The target was a RICIN domain-containing protein from Streptomyces, and the sequence used may represent just one of its domains. The binding site centred on a loop rich in aromatic residues, histidine and glycine, bordered by neighbouring strands and loops.

Target sequence: MRVASATVALTAGCWGLGGSAGAAPLTPVSNDYHEIRVEHSGKCLDVGWFATHHGAGVVQSDCSGENNQKWKIEPVGSGHFKIKALHSGKCLDIAWASQDHAAHAVQANCTAGAANQEWGFSGGPAFQRRDDGQDMPQSDQFYKLVARHSGKCLDVHSLSLANGASVIQANCWNPGNNQRWRVMP

Starting design, a minibinder of 93 residues: MTKDEKKYDRLVDKAIKYAEEGNDKKLLKYLKKGTKQLVKVFRKNYKFKSLKILDEFEEYALNEAKISVGYLKNEKEVLEFFDWIANILQKLR

Here is the predicted structure of the unmutated complex.
């Protein structure tokens, strides 16, 4: 009598068929590095050509998954955050702490207390509390990014759809889809 | 070192000098000249996957010098600018 070995397939694929059926919870931005995408073009906040120097320009570019498009959202208190590039460790900054419309966004050496490197999230859903007790913007939700020193919005210059288009601070406006950013999961 | 590489080194030394002096007009001049000379050294010594992409990067780097000039105050910061350009040129080979 040959006993046929019943191959029991453990179905790792069952939990891979779209995961749980429950409602998706609201998710605060994590302490990892994330893409930051602008609404009007769907492109990523990018330090052009992987520049590592102090004062390098920030642009929009097609999302590549590369480290020059990965940013950590670090709380600094009072509902404000530093935004640090993974590849360089430098901070998103408004050049020279300028008050001017169209002043360049750059990466710069992180400076504690520099209000031109501190960003508020506004015009989107209420913040969510992270497990570490920090109140964070919601992941994958659109916000304006408001520079603390000037009250101006992070903006893709001239509504450009082009790769390499400059990112600037601009007077906040509505609907302002070139000023609406989401931090990806 | 070649004659073109020695010229590059002299242009970088001038950029460092003017960064330390706070002379942004002269610094910008030598950031641009140093960038062009570095690209020239690479064009002469290596083959590139795409000359179109090489030209696009050079144009970007020259404009980047204009954006960054006021941030570059010492030798370390000037060298970070030029090292970035050299690193990208190596990747474009």
């Amino acid at each position: 009598m040959r006993v046929a070995s019943a191959t029991v397939a453990l179905t790792a694929g069952c939990w891979g068929l779209g995961g749980s059926a429950g409602a998706a919870p609201l998710t605060p931005v994590s302490n990892d590095y994330h893409e930051i995408r602008v609404e009007h073009s769907g492109k990523c906040l990018d330090v052009g050509w992987f520049a590592t120097h102090h004062g390098a320009g920030v642009v929009q570019s097609d999302c590549s998954g590369e480290n020059n498009q990965k940013w950590k959202i670090e709380p600094v208190g009072s509902g404000h955050f530093k935004i640090k590039a993974l590849h360089s460790g430098k901070c998103l900054d408004i050049a020279w702490a300028s008050q001017d419309h169209a002043a360049h966004a750059v990466q710069a050496n992180c400076t504690a207390g520099a209000a031109n490197q501190e960003w508020g999230f506004s015009g989107g859903p209420a913040f969510q509390r992270r497990d570490d007790g920090q109140d964070m913007p919601q992941s994958d939700q659109f916000y304006k990014l408001v520079a603390r020193h000037s009250g101006k919005c992070l903006d893709v210059h001239s509504l450009s759809l082009a790769n390499g288009a400059s990112v600037i601070q601009a007077n906040c406006w509505n609907p302002g889809n070139n000023q609406r950013w989401r931090v990806m999961p | 070192m070649t004659k073109d590489e020695k010229k590059y080194d002299r242009l970088v030394d001038k950029a460092i000098k003017y960064a330390e002096e706070g002379n942004d007009k002269k610094l910008l001049k030598y950031l641009k000249k140093g960038t062009k000379q570095l690209v020239k050294v690479f064009r002469k010594n290596y083959k590139f996957k795409s000359l179109k992409i090489l030209d696009e990067f050079e144009e970007y780097a020259l404009n980047e010098a204009k954006i960054s000039v006021g941030y570059l105050k010492n030798e370390k910061e000037v060298l970070e600018f030029f090292d970035w350009i050299a690193n990208i040129l190596q990747k474009l080979r």

All structures and outcomes described here were computed, and none was measured.

The binder met the target with its third and fourth helices. At one end of the site, binder residues F57, Y60, W84, I88 and L92 gathered around the target's W49. In the middle, binder residues E64, S68, E80, F81 and W84 surrounded the target's H53. At the other end, the binder's I67 rested against target H104, while its Y71 lay between the central loop and target A95, W96 and V106. Each mutant was made from the best design so far, called the incumbent, and compared with it.

The binder was first changed by K76E, and the predicted result was stronger binding. This position in helix 4 had no stable contact with the target as either lysine or glutamate. Nearby, however, the binder's E80 gained a salt bridge to target K90 and a contact with target T52. Reversing a charge about one helical turn away may have freed E80 to face the target, or made the local surface more welcoming to a lysine. The mutant became the incumbent, and K76E was carried forward.

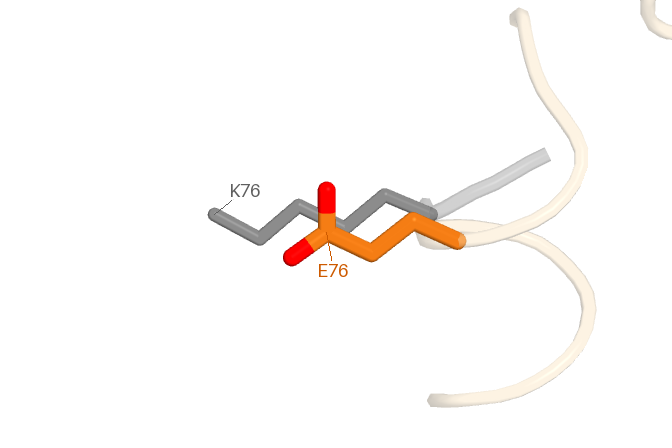
The K76E change, with no target residue near enough to draw; in the close-ups the old side chain is gray, the new one orange and target residues blue. Each close-up shows one of several predicted models, with close polar atoms joined by dashes; the description keeps to bonds found in a majority of the models.

Given Y60H and S68K together, the next mutant was expected to fall far short of the incumbent in binding. Both positions lay in helix 3, where Y60 had leaned on target G48 and W49, and S68 had hydrogen-bonded to target H53 and the backbone of G55. The mutant could not be placed on the target with confidence. Histidine offers less surface than tyrosine, and lysine may have been too long for the serine's space, but the effects could not be separated. Neither change was kept.

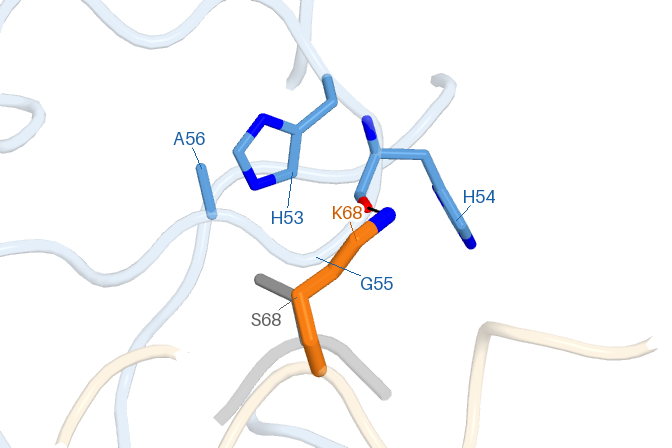
The S68K change, with target H53, H54, G55 and A56.

When the I67K mutant was assessed, it was predicted to bind about as strongly as the incumbent. In helix 3, the isoleucine had rested against target H104, whereas the lysine only grazed target S166. The binder's E64 also lost contact with target A56. These losses cost little, which suggested that the hydrophobic contact at position 67 was not a major support. The incumbent stayed.

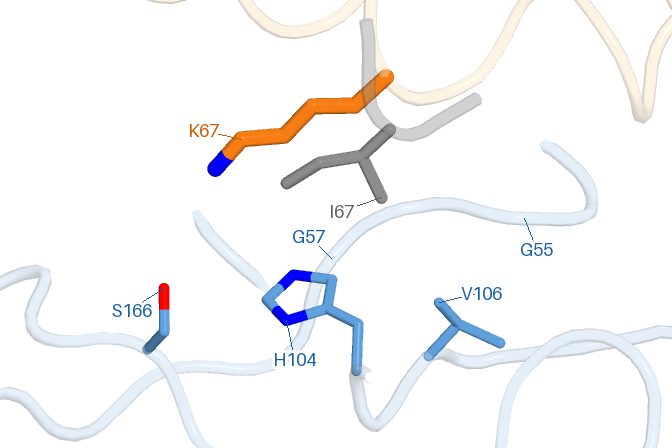
The I67K change, with target G55, G57, H104, V106 and S166.

Adding I88W to the binder was predicted to make binding weaker. The isoleucine in helix 4 had touched target W49, and the tryptophan kept that contact while adding a hydrogen bond to the same residue's backbone. The contacts therefore did not explain the decline, a reminder that a new hydrogen bond need not make a better design. The change was dropped.

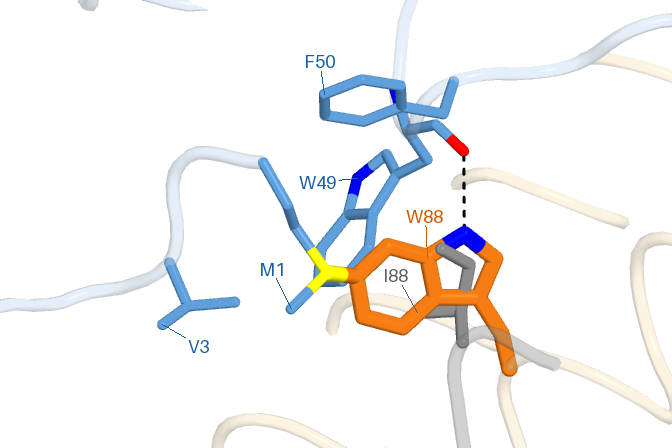
The I88W change, with target M1, V3, W49 and F50.

Under F57V, computed affinity went down sharply. The phenylalanine in helix 3 had lain against target W49, and with valine there was no reliable model of the complex. A short, branched side chain probably could not replace the reach and flat face of the ring, and valine also suits a helix less well. The incumbent kept F57.

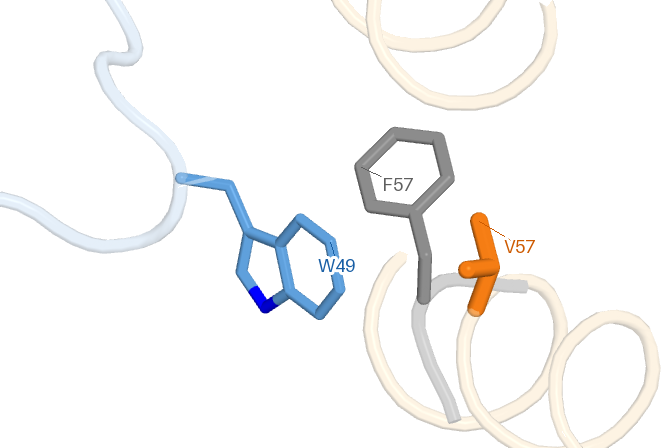
The F57V change, with target W49.

The change E59Q had essentially no net effect on predicted binding. Neither glutamate nor glutamine at this helix 3 position made a lasting contact with the target. Farther along the helix, the binder's Y71 gained a hydrogen bond to target D93 and a contact with target V106, without evident benefit. The charge at position 59 seemed to matter little, and the change was not adopted.

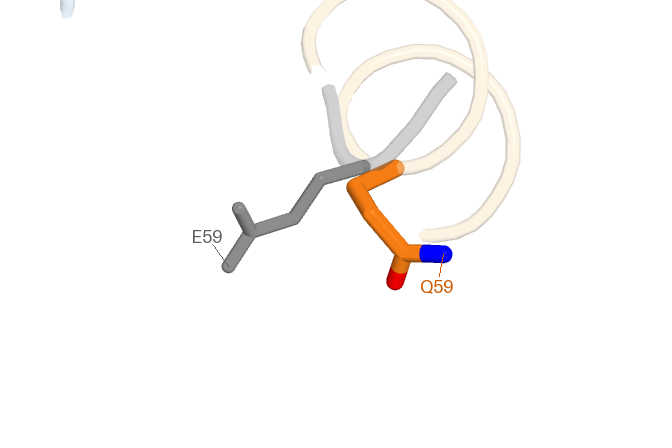
The E59Q change, with no target residue near enough to draw.

Given Y71I, the mutant was expected to roughly equal the incumbent in binding. The tyrosine in helix 3 had touched target H54, G55, A95 and W96 and hydrogen-bonded to the W96 backbone. Isoleucine reached only H54 and G55. Meanwhile, the binder's E77 came against target H54, and its E80 gained a hydrogen bond to that residue's backbone while losing touch with target T52. These adjustments may have offset the missing ring, or the tyrosine may have contributed less than its broad footprint implied. The incumbent remained.

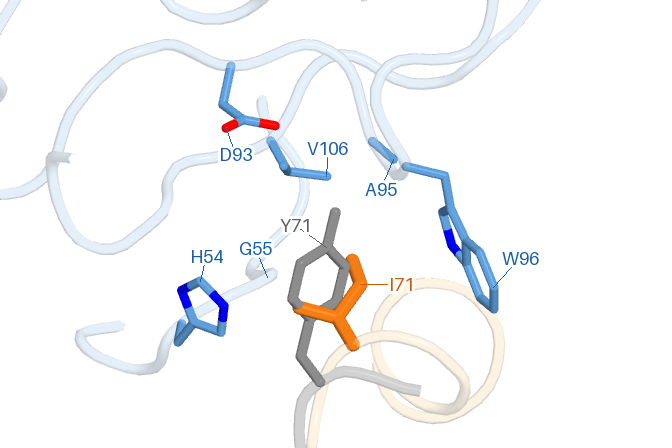
The Y71I change, with target H54, G55, D93, A95, W96 and V106.

On assessment, the F57W mutant was modelled as binding less strongly than the incumbent. Tryptophan met target W49 as phenylalanine had, but the binder's neighbouring Y60 lost its contact with target G48. A new contact between binder Y71 and target V106, and a hydrogen bond between binder E80 and target T52, did not compensate. The larger ring may have preserved the aromatic pairing while disturbing the fit around it. The change was set aside.

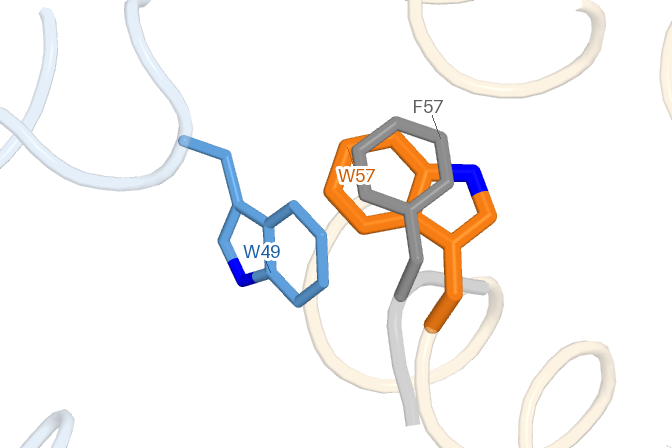
The F57W change, with target W49.

Introducing F81H was expected to make binding much weaker. The phenylalanine in helix 4 had pressed against target H53, and histidine held that contact and added a hydrogen bond to it. The contacts alone did not account for so large a loss. One possibility is that this position needed a nonpolar ring, since burying a polar one can cost more in lost hydration than a hydrogen bond repays. F81 was retained.

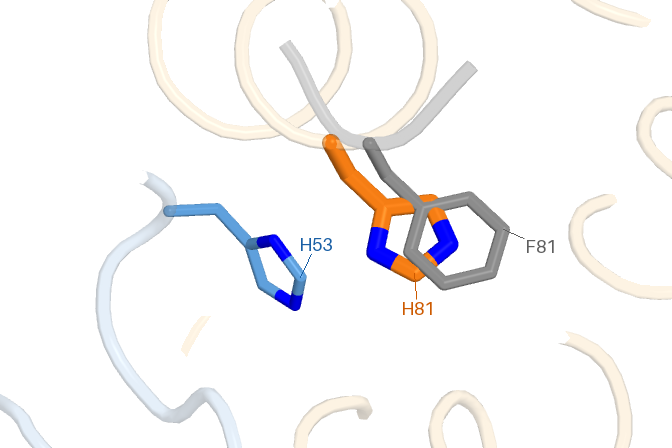
The F81H change, with target H53.

Under Y60T, predicted affinity fell steeply. The tyrosine had extended from helix 3 to cover target G48 and W49, and the threonine mutant found no convincing placement. Glycine leaves the backbone exposed as a surface on which a ring can lie, and threonine was probably too short to reach it, despite sharing tyrosine's hydroxyl group. The incumbent was unchanged.

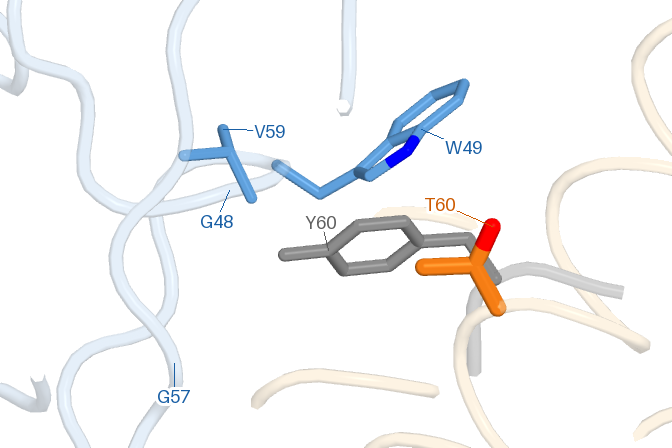
The Y60T change, with target G48, W49, G57 and V59.

The binder was then changed by S68N, and a large impairment of predicted binding followed. Serine had hydrogen-bonded to target H53 and the backbone of G55, whereas the complex with asparagine was too uncertain for its contacts to be read. Asparagine can also form hydrogen bonds, so its greater size and different geometry were the likelier problems. That reading was consistent with the earlier mutant containing S68K, and the serine stayed.

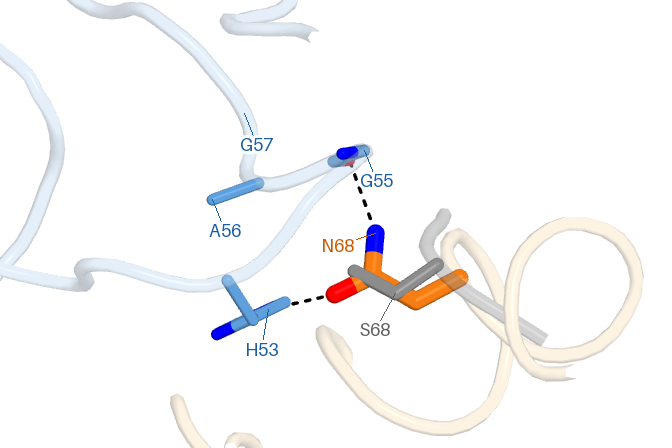
The S68N change, with target H53, G55, A56 and G57.

Given F81H and L92W, both in helix 4, the mutant was expected to bind far less well than the incumbent. The tryptophan settled against target W49, which the incumbent's leucine had only brushed. The histidine hydrogen-bonded to target H53 but lacked the phenylalanine's close fit against it. The binder's E64 also lost its snug contact with H53, and its S68 lost the hydrogen bonds to target H53 and G55, although its I67 gained a contact with target G57. F81H had already been very damaging alone, so the result showed only that L92W did not rescue it. Both changes were discarded.

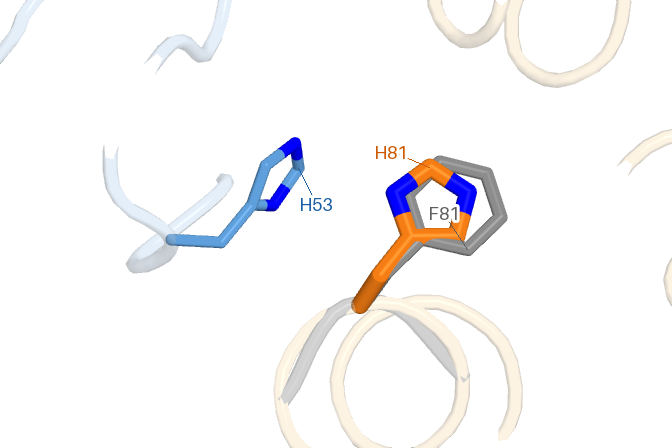
The F81H change, with target H53 and the old binder laid onto the new pose.

When F57I was assessed, the mutant was predicted to bind much less strongly than the incumbent. The ring that had met target W49 was gone, and no dependable bound arrangement emerged. Isoleucine thus behaved like valine, while tryptophan had done less harm than either. Together these mutants suggested that position 57 needed an aromatic shape as well as hydrophobicity. Phenylalanine again stayed.

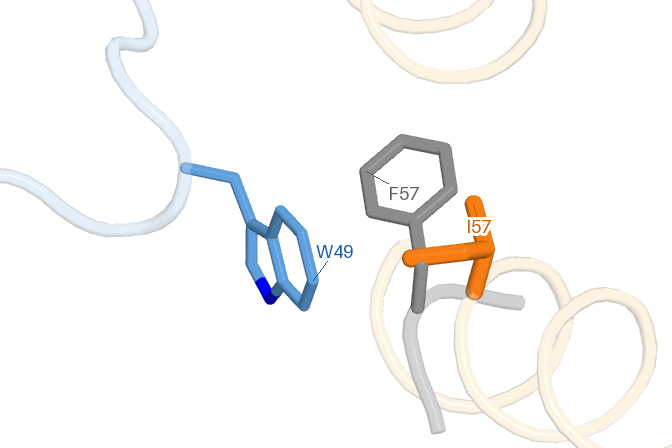
The F57I change, with target W49.

Adding W84K was predicted to weaken binding greatly. From helix 4, the tryptophan had spanned target W49, A51 and H53 and hydrogen-bonded to the W49 backbone. The lysine mutant could not be positioned reliably. A flexible, charged chain presumably could not stand in for a rigid ring system that linked the W49 and H53 parts of the site. The change was rejected.

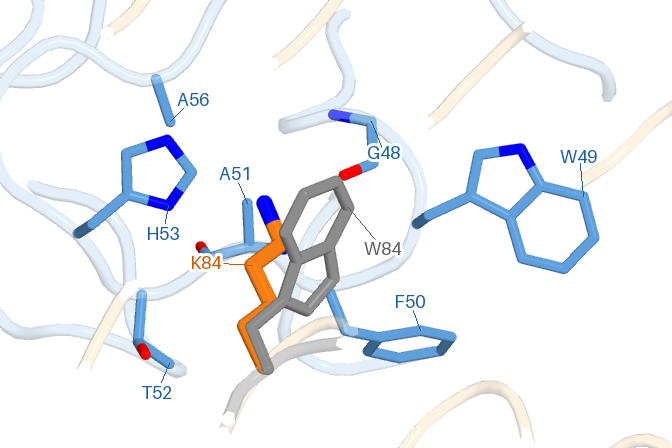
The W84K change, with target G48, W49, F50, A51, T52, H53 and A56, and the mutant laid onto the earlier design's pose.

Under E64D and I88R together, computed affinity went up by a wide margin. In helix 3, aspartate kept the glutamate's hydrogen bonds to target H53 and the backbone of G57, though it no longer nestled against H53 and A56. In helix 4, arginine lay against target F50, whereas isoleucine had touched W49. The binder's I53 also gained a contact with target W49. The shorter acid may have made the same bonds with less flexibility to give up, and arginine's long chain and flat, charged end are well suited to an aromatic neighbour. Neither change was tried alone, so the credit belonged to the pair. Both joined K76E in the new incumbent.

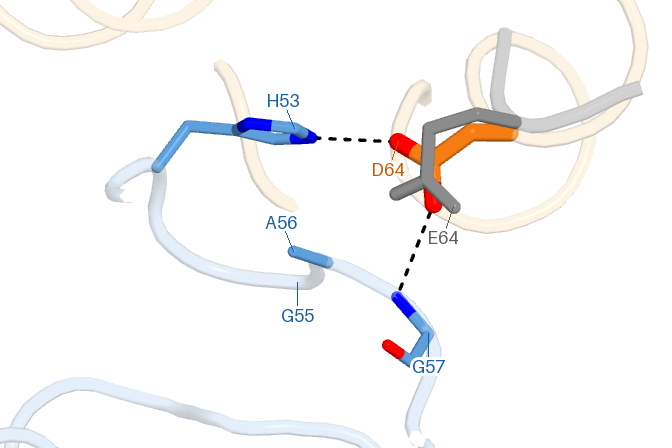
The E64D change, with target H53, G55, A56 and G57.

That binder was changed by I53W and G70F, both in helix 3, and the predicted consequence was weaker binding. Isoleucine had fitted against target W49, but the bulkier tryptophan only skimmed it. Phenylalanine at position 70 made no more than glancing contact with target W96, just as glycine had. The binder's Y71 lost its close contact with W96, while gaining a hydrogen bond to target D93 and a contact with target A108. The added bulk may have unsettled existing contacts, though neither change could be blamed individually. Neither was kept.

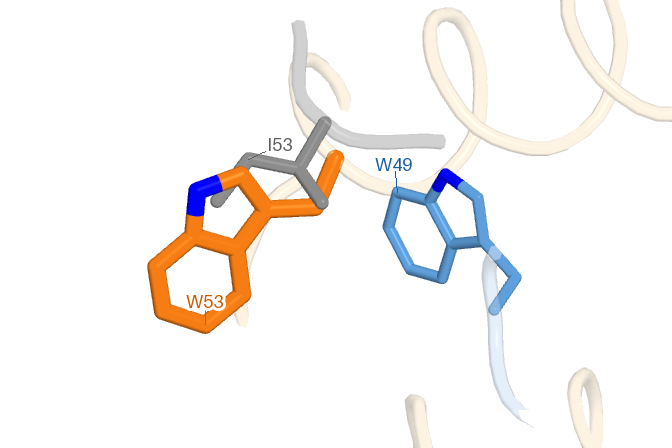
The I53W change, with target W49.

The best design overall carried K76E, E64D and I88R. It was predicted to bind far better than the starting design, and its interface was modelled with confidence.

Final sequence: MTKDEKKYDRLVDKAIKYAEEGNDKKLLKYLKKGTKQLVKVFRKNYKFKSLKILDEFEEYALNDAKISVGYLKNEEEVLEFFDWIANRLQKLR

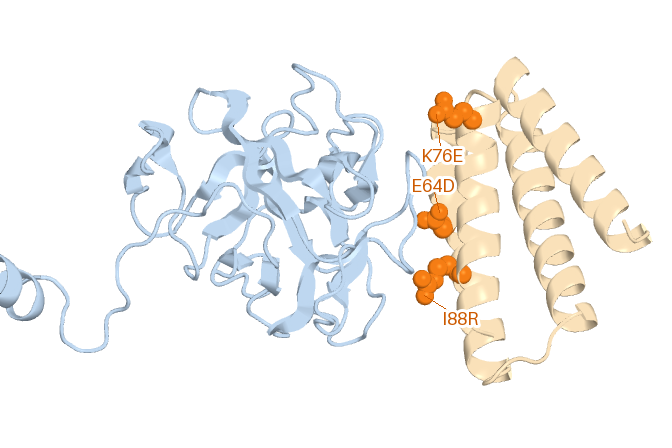
The whole final complex, with the target in pale blue, the binder in pale orange and the side chains that differ from the start as orange spheres.

Taken together, the predictions favored a binder that enclosed the target's W49 and H53 with aromatic side chains. On the binder, that meant phenylalanine at 57 against W49, tyrosine at 60 over G48 and W49, a nonpolar phenylalanine at 81 against H53, and tryptophan at 84 bridging the two regions. They also favored compact hydrogen-bonding groups facing target H53 and the nearby loop backbone, namely serine at binder position 68 and an acid at 64. The best combination paired aspartate at 64 with an arginine at 88 that reached target F50, and included glutamate at 76, which accompanied a salt bridge from binder E80 to target K90.

Binder positions 59, 67 and 71 each tolerated the substitution tried, without gain. The predictions argued against replacing the rings at 57, 60, 81 or 84 with smaller or more polar side chains, and against enlarging the serine at 68. They also disfavored tryptophan at 57 or 88, and bulky rings at 53 and 70 together. At this site, a side chain's size and fit appeared to be a better guide than the mere presence of a new contact.